# An antibody Fv against a bacterial STAS/SEC14 domain-containing protein

Target, a STAS/SEC14 domain-containing protein: MSVIRVEAQLTPGQLLEAVAQLPRSELKRFAEKVLALVPRQDRGRLSRTESSLLKKINQGVPEDLQARFDALVAKRQIGDLAAAEHDELLSLTEQLEALDAKRVGYLAELARYRRTSLPDLMTELGIKQPPYA

Starting Fv, numbered sequentially along each chain: VH: DVQLQESGPSLVKPSQTLSLTCSVTGDSGNSNLLSWIRKFPGNRLEYMGYVLYGGNAFYNPSLKSRISITRDTSKNQYYLDLNSVTTEDTATYYCANMFLDYWGQGTLVTVSA VL: DIVLTQSPATLSVTPGNSVSLSCRASQSVDNAVHWYQQKSHESPRLLIKYATERMSGIPSRFRGRGRGTRFRLSINSVETEDFGMYFCQQSYDTPRTFGGGTKLEIK

This is the structural model for those sequences.
Amino acid sequence: MSVIRVEAQLTPGQLLEAVAQLPRSELKRFAEKVLALVPRQDRGRLSRTESSLLKKINQGVPEDLQARFDALVAKRQIGDLAAAEHDELLSLTEQLEALDAKRVGYLAELARYRRTSLPDLMTELGIKQPPYA
Amino acid sequence: DVQLQESGPSLVKPSQTLSLTCSVTGDSGNSNLLSWIRKFPGNRLEYMGYVLYGGNAFYNPSLKSRISITRDTSKNQYYLDLNSVTTEDTATYYCANMFLDYWGQGTLVTVSA
Amino acid sequence: DIVLTQSPATLSVTPGNSVSLSCRASQSVDNAVHWYQQKSHESPRLLIKYATERMSGIPSRFRGRGRGTRFRLSINSVETEDFGMYFCQQSYDTPRTFGGGTKLEIK
């Protein structure tokens, strides 16, 4: 069998059109070779890496942390915040900001894993921008 | 191309604050998420933390009471402050993007009396 | 923290021979392990991401494999430009951690 080498730039669609012209037996063999290039676990299934990232991304703010933060904010709004409570509110704010940074870090890693941008991933996941103070 | 360059003092006395600057030049879609990493004598690497576009940072828990990572968007610069240093903080300090595929050249900081 | 243990600490090799470097994680990290090369007086260079994916421009003689807790970096037909330090790094959980490194040196 003679082989002729041709250098060309082809879109995936053009490659598919060429491959579709193969006899059925060769087309089946070619398709199995193409599938072998793709890791078996990423065809519509979440890898353990993706599942772990999604679990961490969907981990909410601890309910007691959020409730205490909200209570202190309400006291500040009516001028009823003691000095120790002001220090506590600052600490809670730092904790919430660190959790946000951690969540965005997981989102960015998932975007890297899926070879997409962070904004596109957030749109795909239906995630709004988090509110900031 | 993205280029990262660390700068700051090469010698810091114990108990002082180590302060470094990372200057970013060039264009990368992901260069605005910046990490700090250090390499100790003996080749141990430690991921110190990162800062996000909005200024929020995540720190390695081993450093959390001593570390601050900030940015100045007008200067395209990122800052590392490490408080209360000891000789065990002697290391080469690198800045890098979040995924560690673009690194600065590194700067050696020696903590010595 | 997830501990990555690299072995051996040092490999001496004659150019043209093949080597395999080991990285073991203290718990499963799935495929979230990345390999770096650091030559003398240079910054680390990412070779392979997610255990097996070579970065653009990395020669095909570098091959990564593994999943779970055991990972290996193979270098077929080592060239003189390949000697230096090699590190594995995990991004499965925070904080990100590195292995202790393997020094590849010319025999």

All structures here were computer models, and the effects on binding were predicted from them, not measured.

## CDR-H2 and CDR-L1

The first mutant was VH L52D. The leucine had packed against target A101 and V104. With this edit, predicted binding came out far weaker than for the parent, the starting Fv. No reliable pose emerged. A carboxylate on this nonpolar patch would probably lose water without gaining a partner.

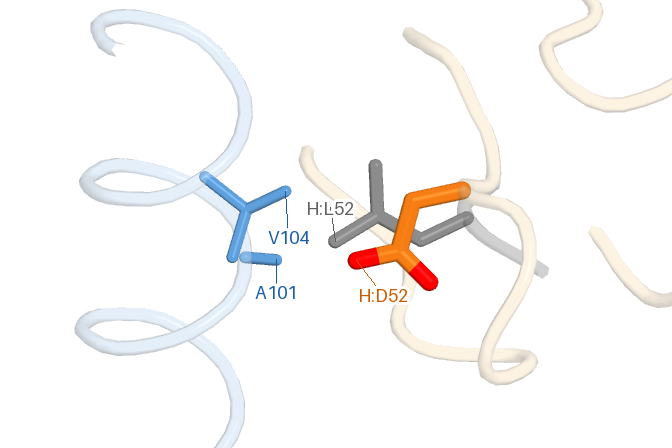
VH L52D overlaid on the parent's pose near target A101 and V104, with the old side chain gray, the new one orange and target residues blue. These views use one predicted model apiece and draw its polar contacts as dashes; a bond that most other predictions lack is treated as absent in the text.

VL D30G removed an aspartate that lay against target R48 and T49 and hydrogen-bonded to T49. In silico, it lowered affinity sharply, and the complex could not be placed with confidence. Losing an acidic side chain beside an arginine may have mattered, as may the flexibility glycine gives a loop.

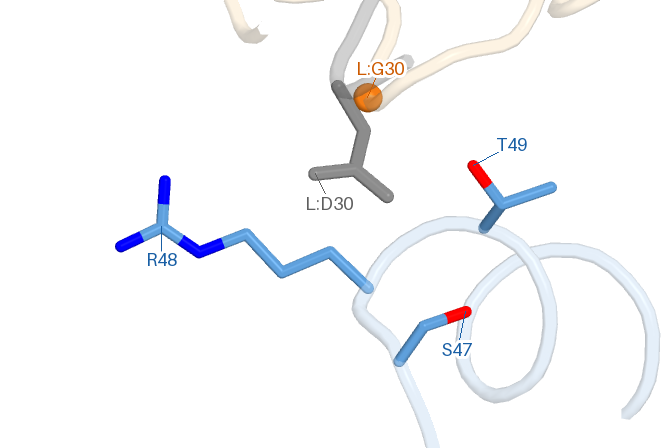
VL D30G on the parent's pose, with target S47, R48 and T49.

## Around target E109, R112 and K56

VL D30Y/Y50M/R96N changed that aspartate again, along with two partners of target E109. VL Y50 had hydrogen-bonded to it while packing on target R112 and Y113, and VL R96 had formed a salt bridge with it. Introducing these edits greatly reduced predicted binding and left no dependable pose. Depriving E109 of partners was a plausible cause, though no edit was isolated.

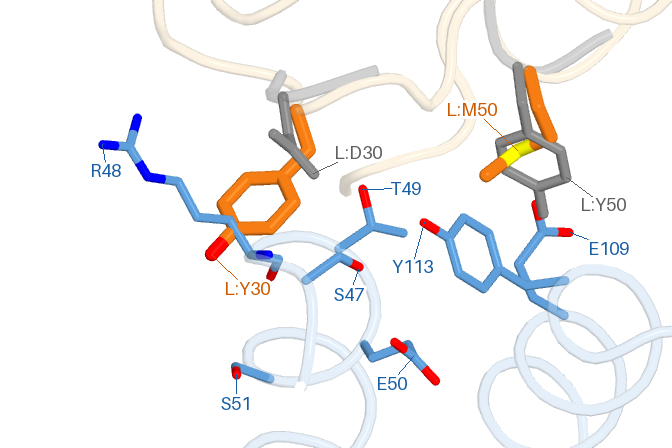
VL D30Y/Y50M on the parent's pose, with target residues including R48, T49, E109 and Y113.

Next came VH F99Y with VL Y92H/D93T. VH F99 had rested on target A108 and R112. VL Y92 had touched target S52 and hydrogen-bonded through its backbone to target K56, the salt-bridge partner of VL D93. On this prediction, the edits made binding much weaker. Without a trustworthy pose, the loss could not be assigned among them.

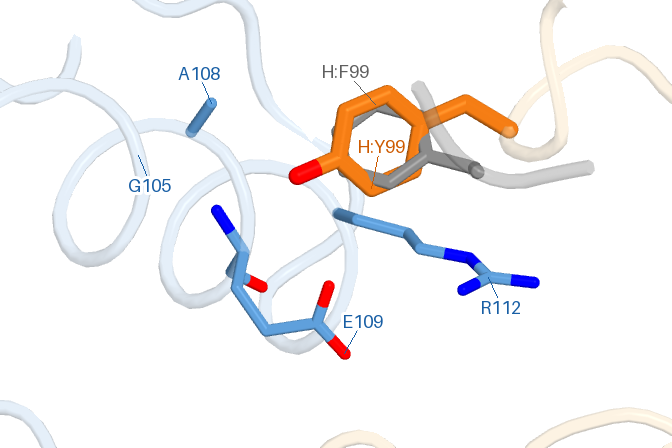
VH F99Y on the parent's pose, with target G105, A108, E109 and R112.

## Target K102 and the CDR2 loops

VH F58L was combined with VL D30E/T94Y. VH F58 had packed on target A101 and K102, and VL D30 on target R48 and T49. VL T94 had contacted target K102 and Y106, hydrogen-bonding to the latter. The edits left the Fv a far stronger predicted binder, and it became the parent.

VH L58 now lay on target A98 and K102, VL E30 on R48, and VL Y94 on K102. The replaced residues' hydrogen bonds disappeared, as did the VL D93 salt bridge, so the contacts did not readily explain the gain. Leucine and tyrosine may have fitted better around the lysine's hydrocarbon stem, while glutamate preserved the charge near R48.

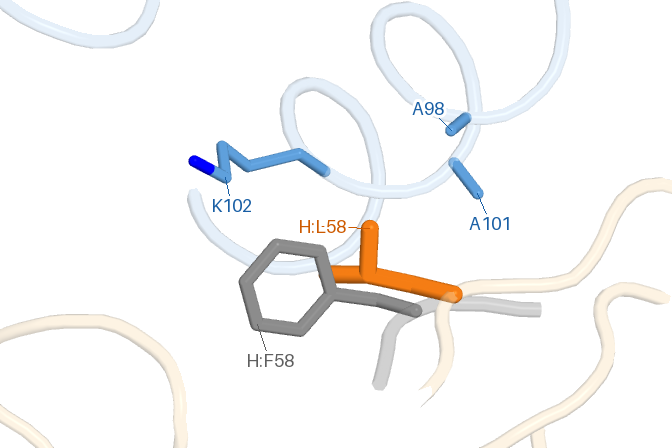
VH F58L with target A98, A101 and K102.

VH Y53V with VL Y50R replaced a pair of tyrosines. VH Y53 had touched target Y132, while VL Y50 had hydrogen-bonded to target E109 and packed on R112 and Y113. Set against the parent, the mutant was predicted to bind far more weakly, and its pose was unresolved. Arginine could in principle pair with E109, but it also brought positive charge toward R112, and both aromatic contacts were given up.

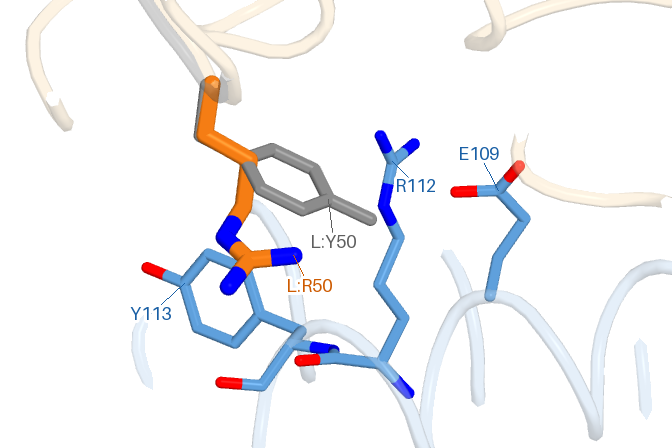
VL Y50R on the parent's pose, with target E109, R112 and Y113.

## CDR-H3 and CDR-L3

VH M98F replaced a methionine whose contact in the parent was target A108. With this edit, modelled binding came out stronger, and it was carried forward. The ring spanned target G105, A108 and E109, and VH D101 gained a salt bridge to target R112, although VL Y50 lost some contact. Glycine and alanine leave a shallow surface on a helix, which a flat ring probably covered better than methionine.

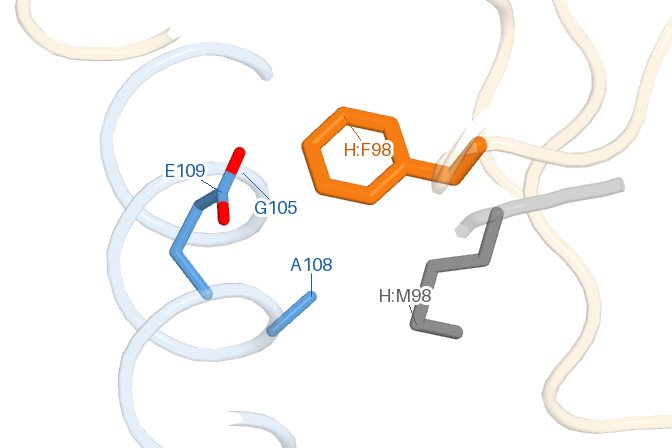
VH M98F with target G105, A108 and E109.

VL Y94V shortened a residue that by then touched target K102 and Y106. In silico, it lowered affinity. Valine kept K102 but no longer reached Y106. This suggested that tyrosine's larger surface was useful, and that it had contributed to the earlier combined gain.

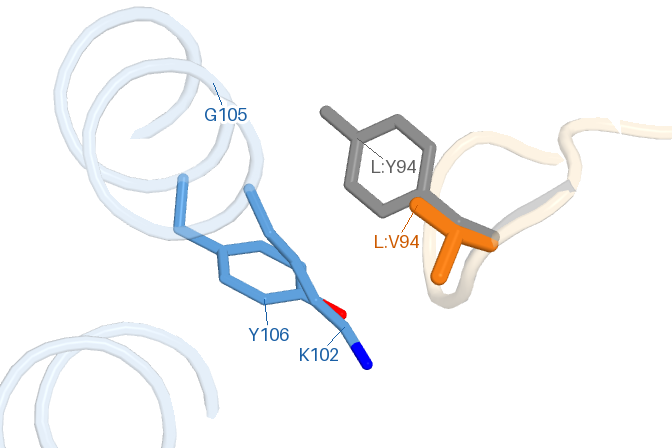
VL Y94V with target K102, G105 and Y106.

VH F99Y returned, this time with VL N31F. VH F99 had packed on target A108 and R112, and VL N31 had hydrogen-bonded to target T49. Introducing the pair reduced predicted binding. VH Y99 kept its packing and added hydrogen bonds to the A108 backbone and R112, whereas VL F31 only grazed T49 and VL Y94 lost target Y106. The missing asparagine bond may have outweighed the additions, though neither mutant containing VH Y99 showed that it helped.

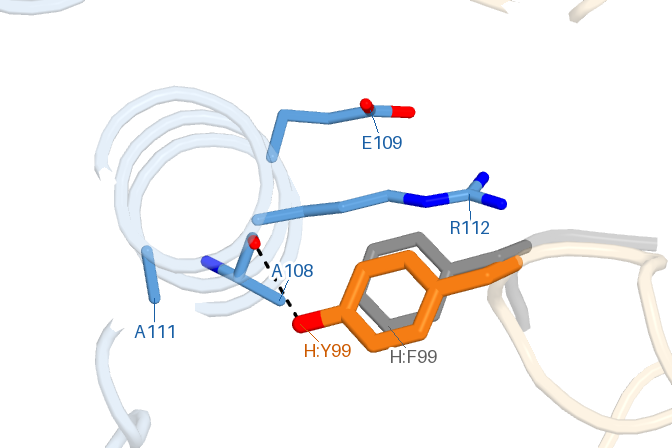
VH F99Y with target A108, E109, A111 and R112.

## The helix from target A98 to Y113

VH L58I was paired with VL R96V. The leucine had lain on target A98 and K102, and the arginine had formed a salt bridge with target E109. On this prediction, the pair made binding far weaker, with no credible pose. Removing the glutamate's countercharge seemed the likelier cause, although isoleucine's branching could also have fitted poorly.

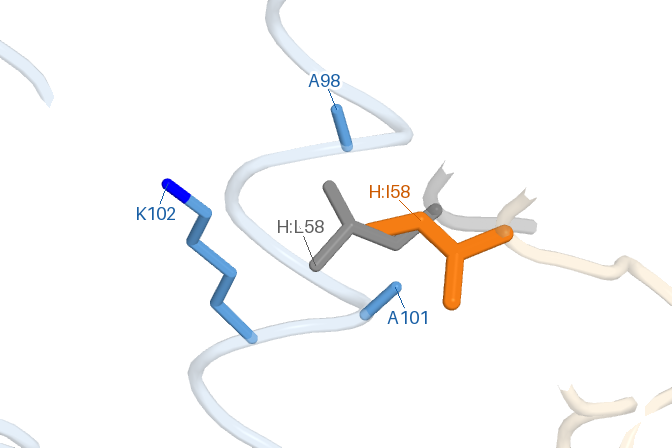
VH L58I with target A98, A101 and K102.

VL Y50K/S91M replaced residues that both hydrogen-bonded to target E109; the tyrosine also packed on target Y113. The edits left the Fv a much weaker predicted binder, again without a settled pose. Methionine could not replace serine's hydroxyl, and lysine lacked the ring. As with arginine earlier, offering E109 a positive charge from VL position 50 was apparently not enough.

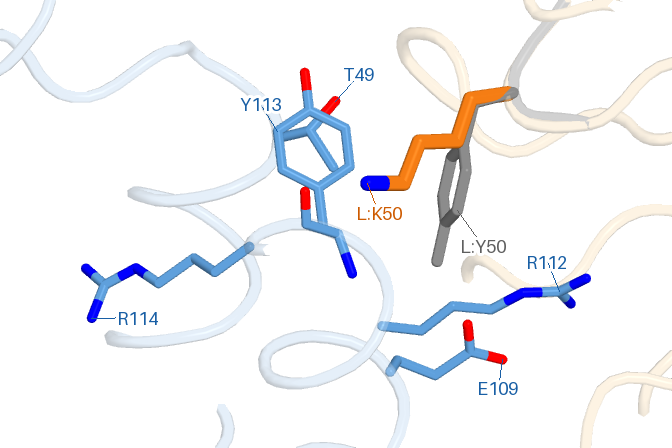
VL Y50K on the parent's pose, with target residues including E109, R112 and Y113.

## CDR-H2 and the target T49–K56 face

The next mutant combined VH L52I and VL A32L. The leucine had packed on target A101 and V104, while the alanine had made no consistent contact. Compared with the parent, it was predicted to bind more tightly, and it became the new parent.

VH I52 kept the same partners, and VL L32 reached target T49 and L53. Nearby, VL N31 gained a hydrogen bond to target Y113, and VL R67 to target T49, while VH F98 lost its contact with target E109. Filling space beside L53 was the more apparent benefit, but the edits were not tested separately.

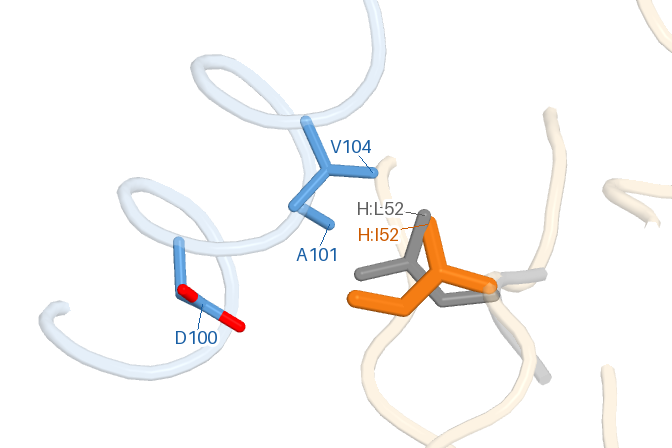
VH L52I with target D100, A101 and V104.

VH N56M/F99T was combined with VL Y50W. VH N56 had touched target E97 and hydrogen-bonded to D100, and VH F99 had covered target A108 and R112. VL Y50 had engaged target E109, R112 and Y113. With these edits, computed binding came out weaker. VL W50 kept those partners and added target T49. However, VH M56 packed on E97 and A101 without bonding to D100, VH T99 shifted from A108 to E109, and VL E30 lost target R48 and T49. These losses probably outweighed the added packing, including new contacts from VH Y53.

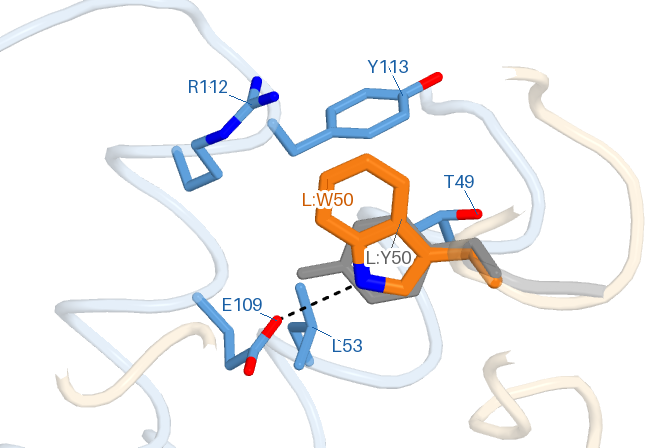
VL Y50W with the parent laid onto the mutant's pose, showing target T49, L53, E109, R112 and Y113.

VH Y50V with VL L32G shrank side chains on both chains. VH Y50 had packed on target A101 and G105 and hydrogen-bonded to the A101 backbone, while VL L32 had covered target T49 and L53. In silico, affinity fell steeply, and no convincing pose remained. Both edits probably left gaps against the target helices.

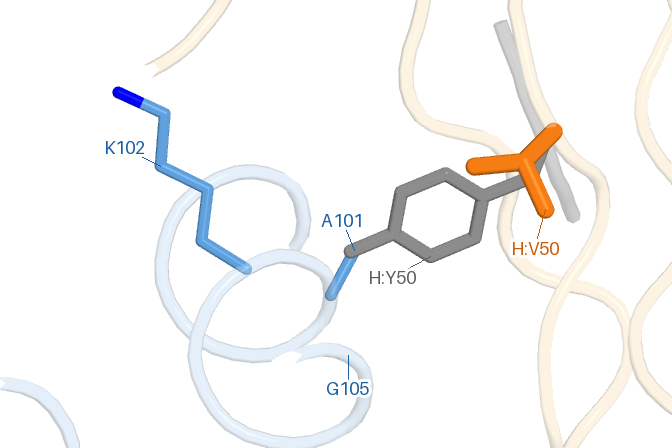
VH Y50V with target A101, K102 and G105.

## CDR-H2 with the VL and VH contact loops

VH N56K was tried with VL L32S/D93Q. VH N56 had contacted target E97 and D100, and VL L32 target T49 and L53. VL D93 by then had a salt bridge to target K56 and a hydrogen bond to Y106. Introducing the edits lowered predicted binding. VH K56 formed a salt bridge with target D100, but VL S32 and Q93 scarcely reached the target. The new ion pair apparently did not repay the lost packing and polar bonds.

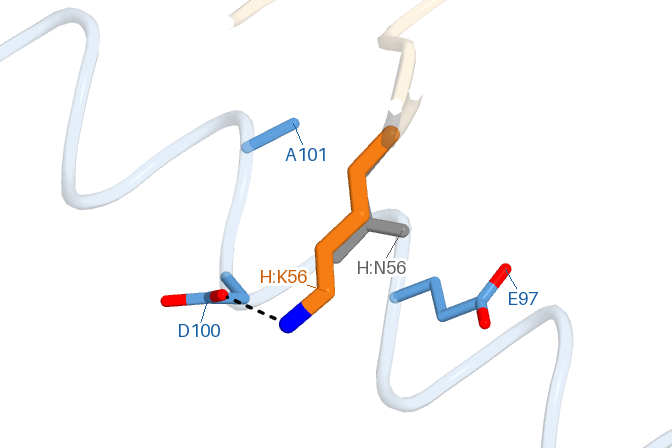
VH N56K with target E97, D100 and A101.

VH A57H came with VL L32Y/Y92Q. VH A57 had only brushed target E97, A98 and A101. VL L32 had packed on target T49 and L53, and VL Y92 on target K56, which its backbone also bonded. On this prediction, binding became far weaker. VH H57 stayed peripheral, VL Y32 packed on target S52, L53 and K56 and bonded to S52, and VL Q92 traded packing for another bond to K56. VL E30 lost its contacts and VL N31 its bond to target Y113, suggesting that the bulky tyrosine had displaced CDR-L1.

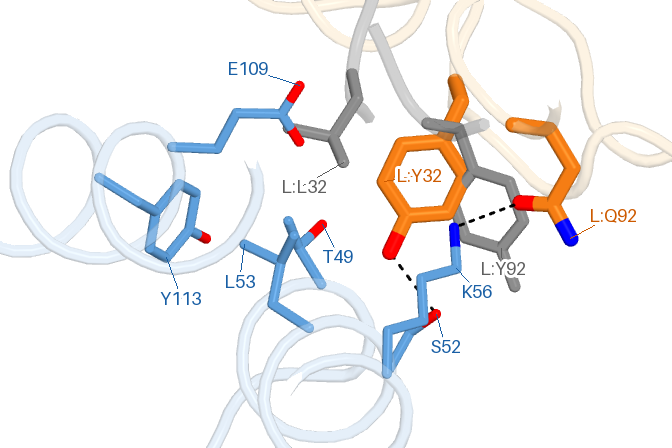
VL L32Y/Y92Q with target residues including T49, S52, L53 and K56.

VH L58K/F98H was combined with VL D93Y. VH L58 had packed on target A98 and K102, VH F98 on target G105 and A108, and VL D93 had bonded to target K56 and Y106. The edits left the Fv a far weaker predicted binder with no reliable pose. Lysine beside K102, a polar ring on a nonpolar patch and removal of the aspartate could each have contributed.

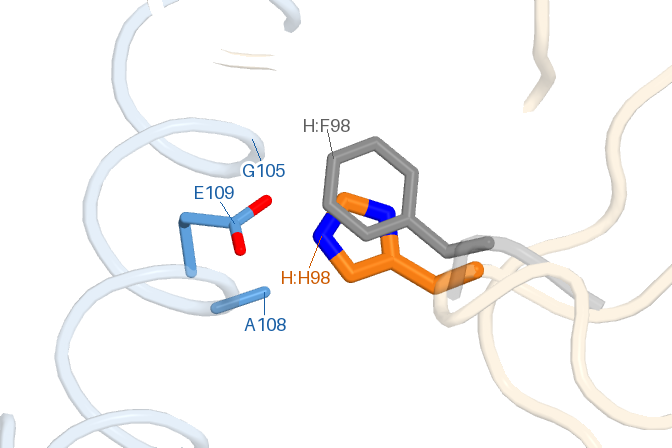
VH F98H on the parent's pose, with target G105, A108 and E109.

## The whole interface

The best design carried VH L52I/F58L/M98F and VL D30E/A32L/T94Y. It had a confidently modelled interface and was predicted to bind far more strongly than the starting Fv.

Its sequence: VH: DVQLQESGPSLVKPSQTLSLTCSVTGDSGNSNLLSWIRKFPGNRLEYMGYVIYGGNALYNPSLKSRISITRDTSKNQYYLDLNSVTTEDTATYYCANFFLDYWGQGTLVTVSA VL: DIVLTQSPATLSVTPGNSVSLSCRASQSVENLVHWYQQKSHESPRLLIKYATERMSGIPSRFRGRGRGTRFRLSINSVETEDFGMYFCQQSYDYPRTFGGGTKLEIK

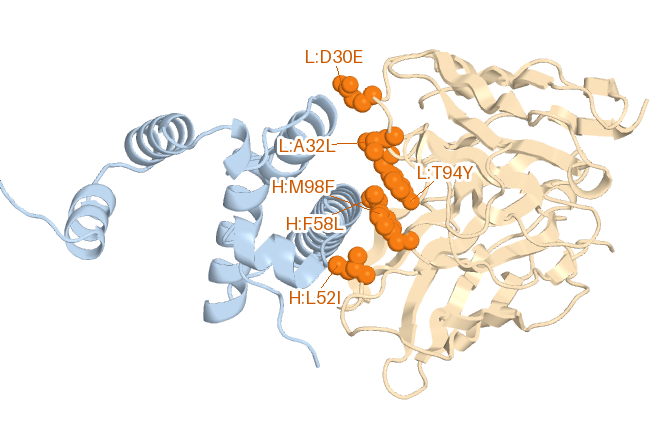
The final complex, with the target pale blue, the Fv pale orange and side chains that differ from the start as orange spheres.

The predictions favored nonpolar cover along the target helix from A98 to A108: aliphatic residues at VH 52 and 58, and aromatics at VH 50, 98 and 99 and VL 94. Single edits supported VH 52, VH 98 and VL 94 most directly. Target E109 was best served by keeping VL R96 as its countercharge, with VL Y50 and S91 as hydrogen-bond donors, although these were only changed in combinations.

On the other target helix, the predictions favored an acidic VL 30 near R48, VL N31 bonding to T49, a medium-sized hydrophobic VL 32 against L53, and VL Y92 and D93 at K56. They argued against charge on the A101/V104 patch, glycine at VL 30, a positive residue at VL 50, and very small or bulky residues at VL 32. Extra hydrogen bonds or salt bridges did not rescue mutants that gave up established contacts elsewhere.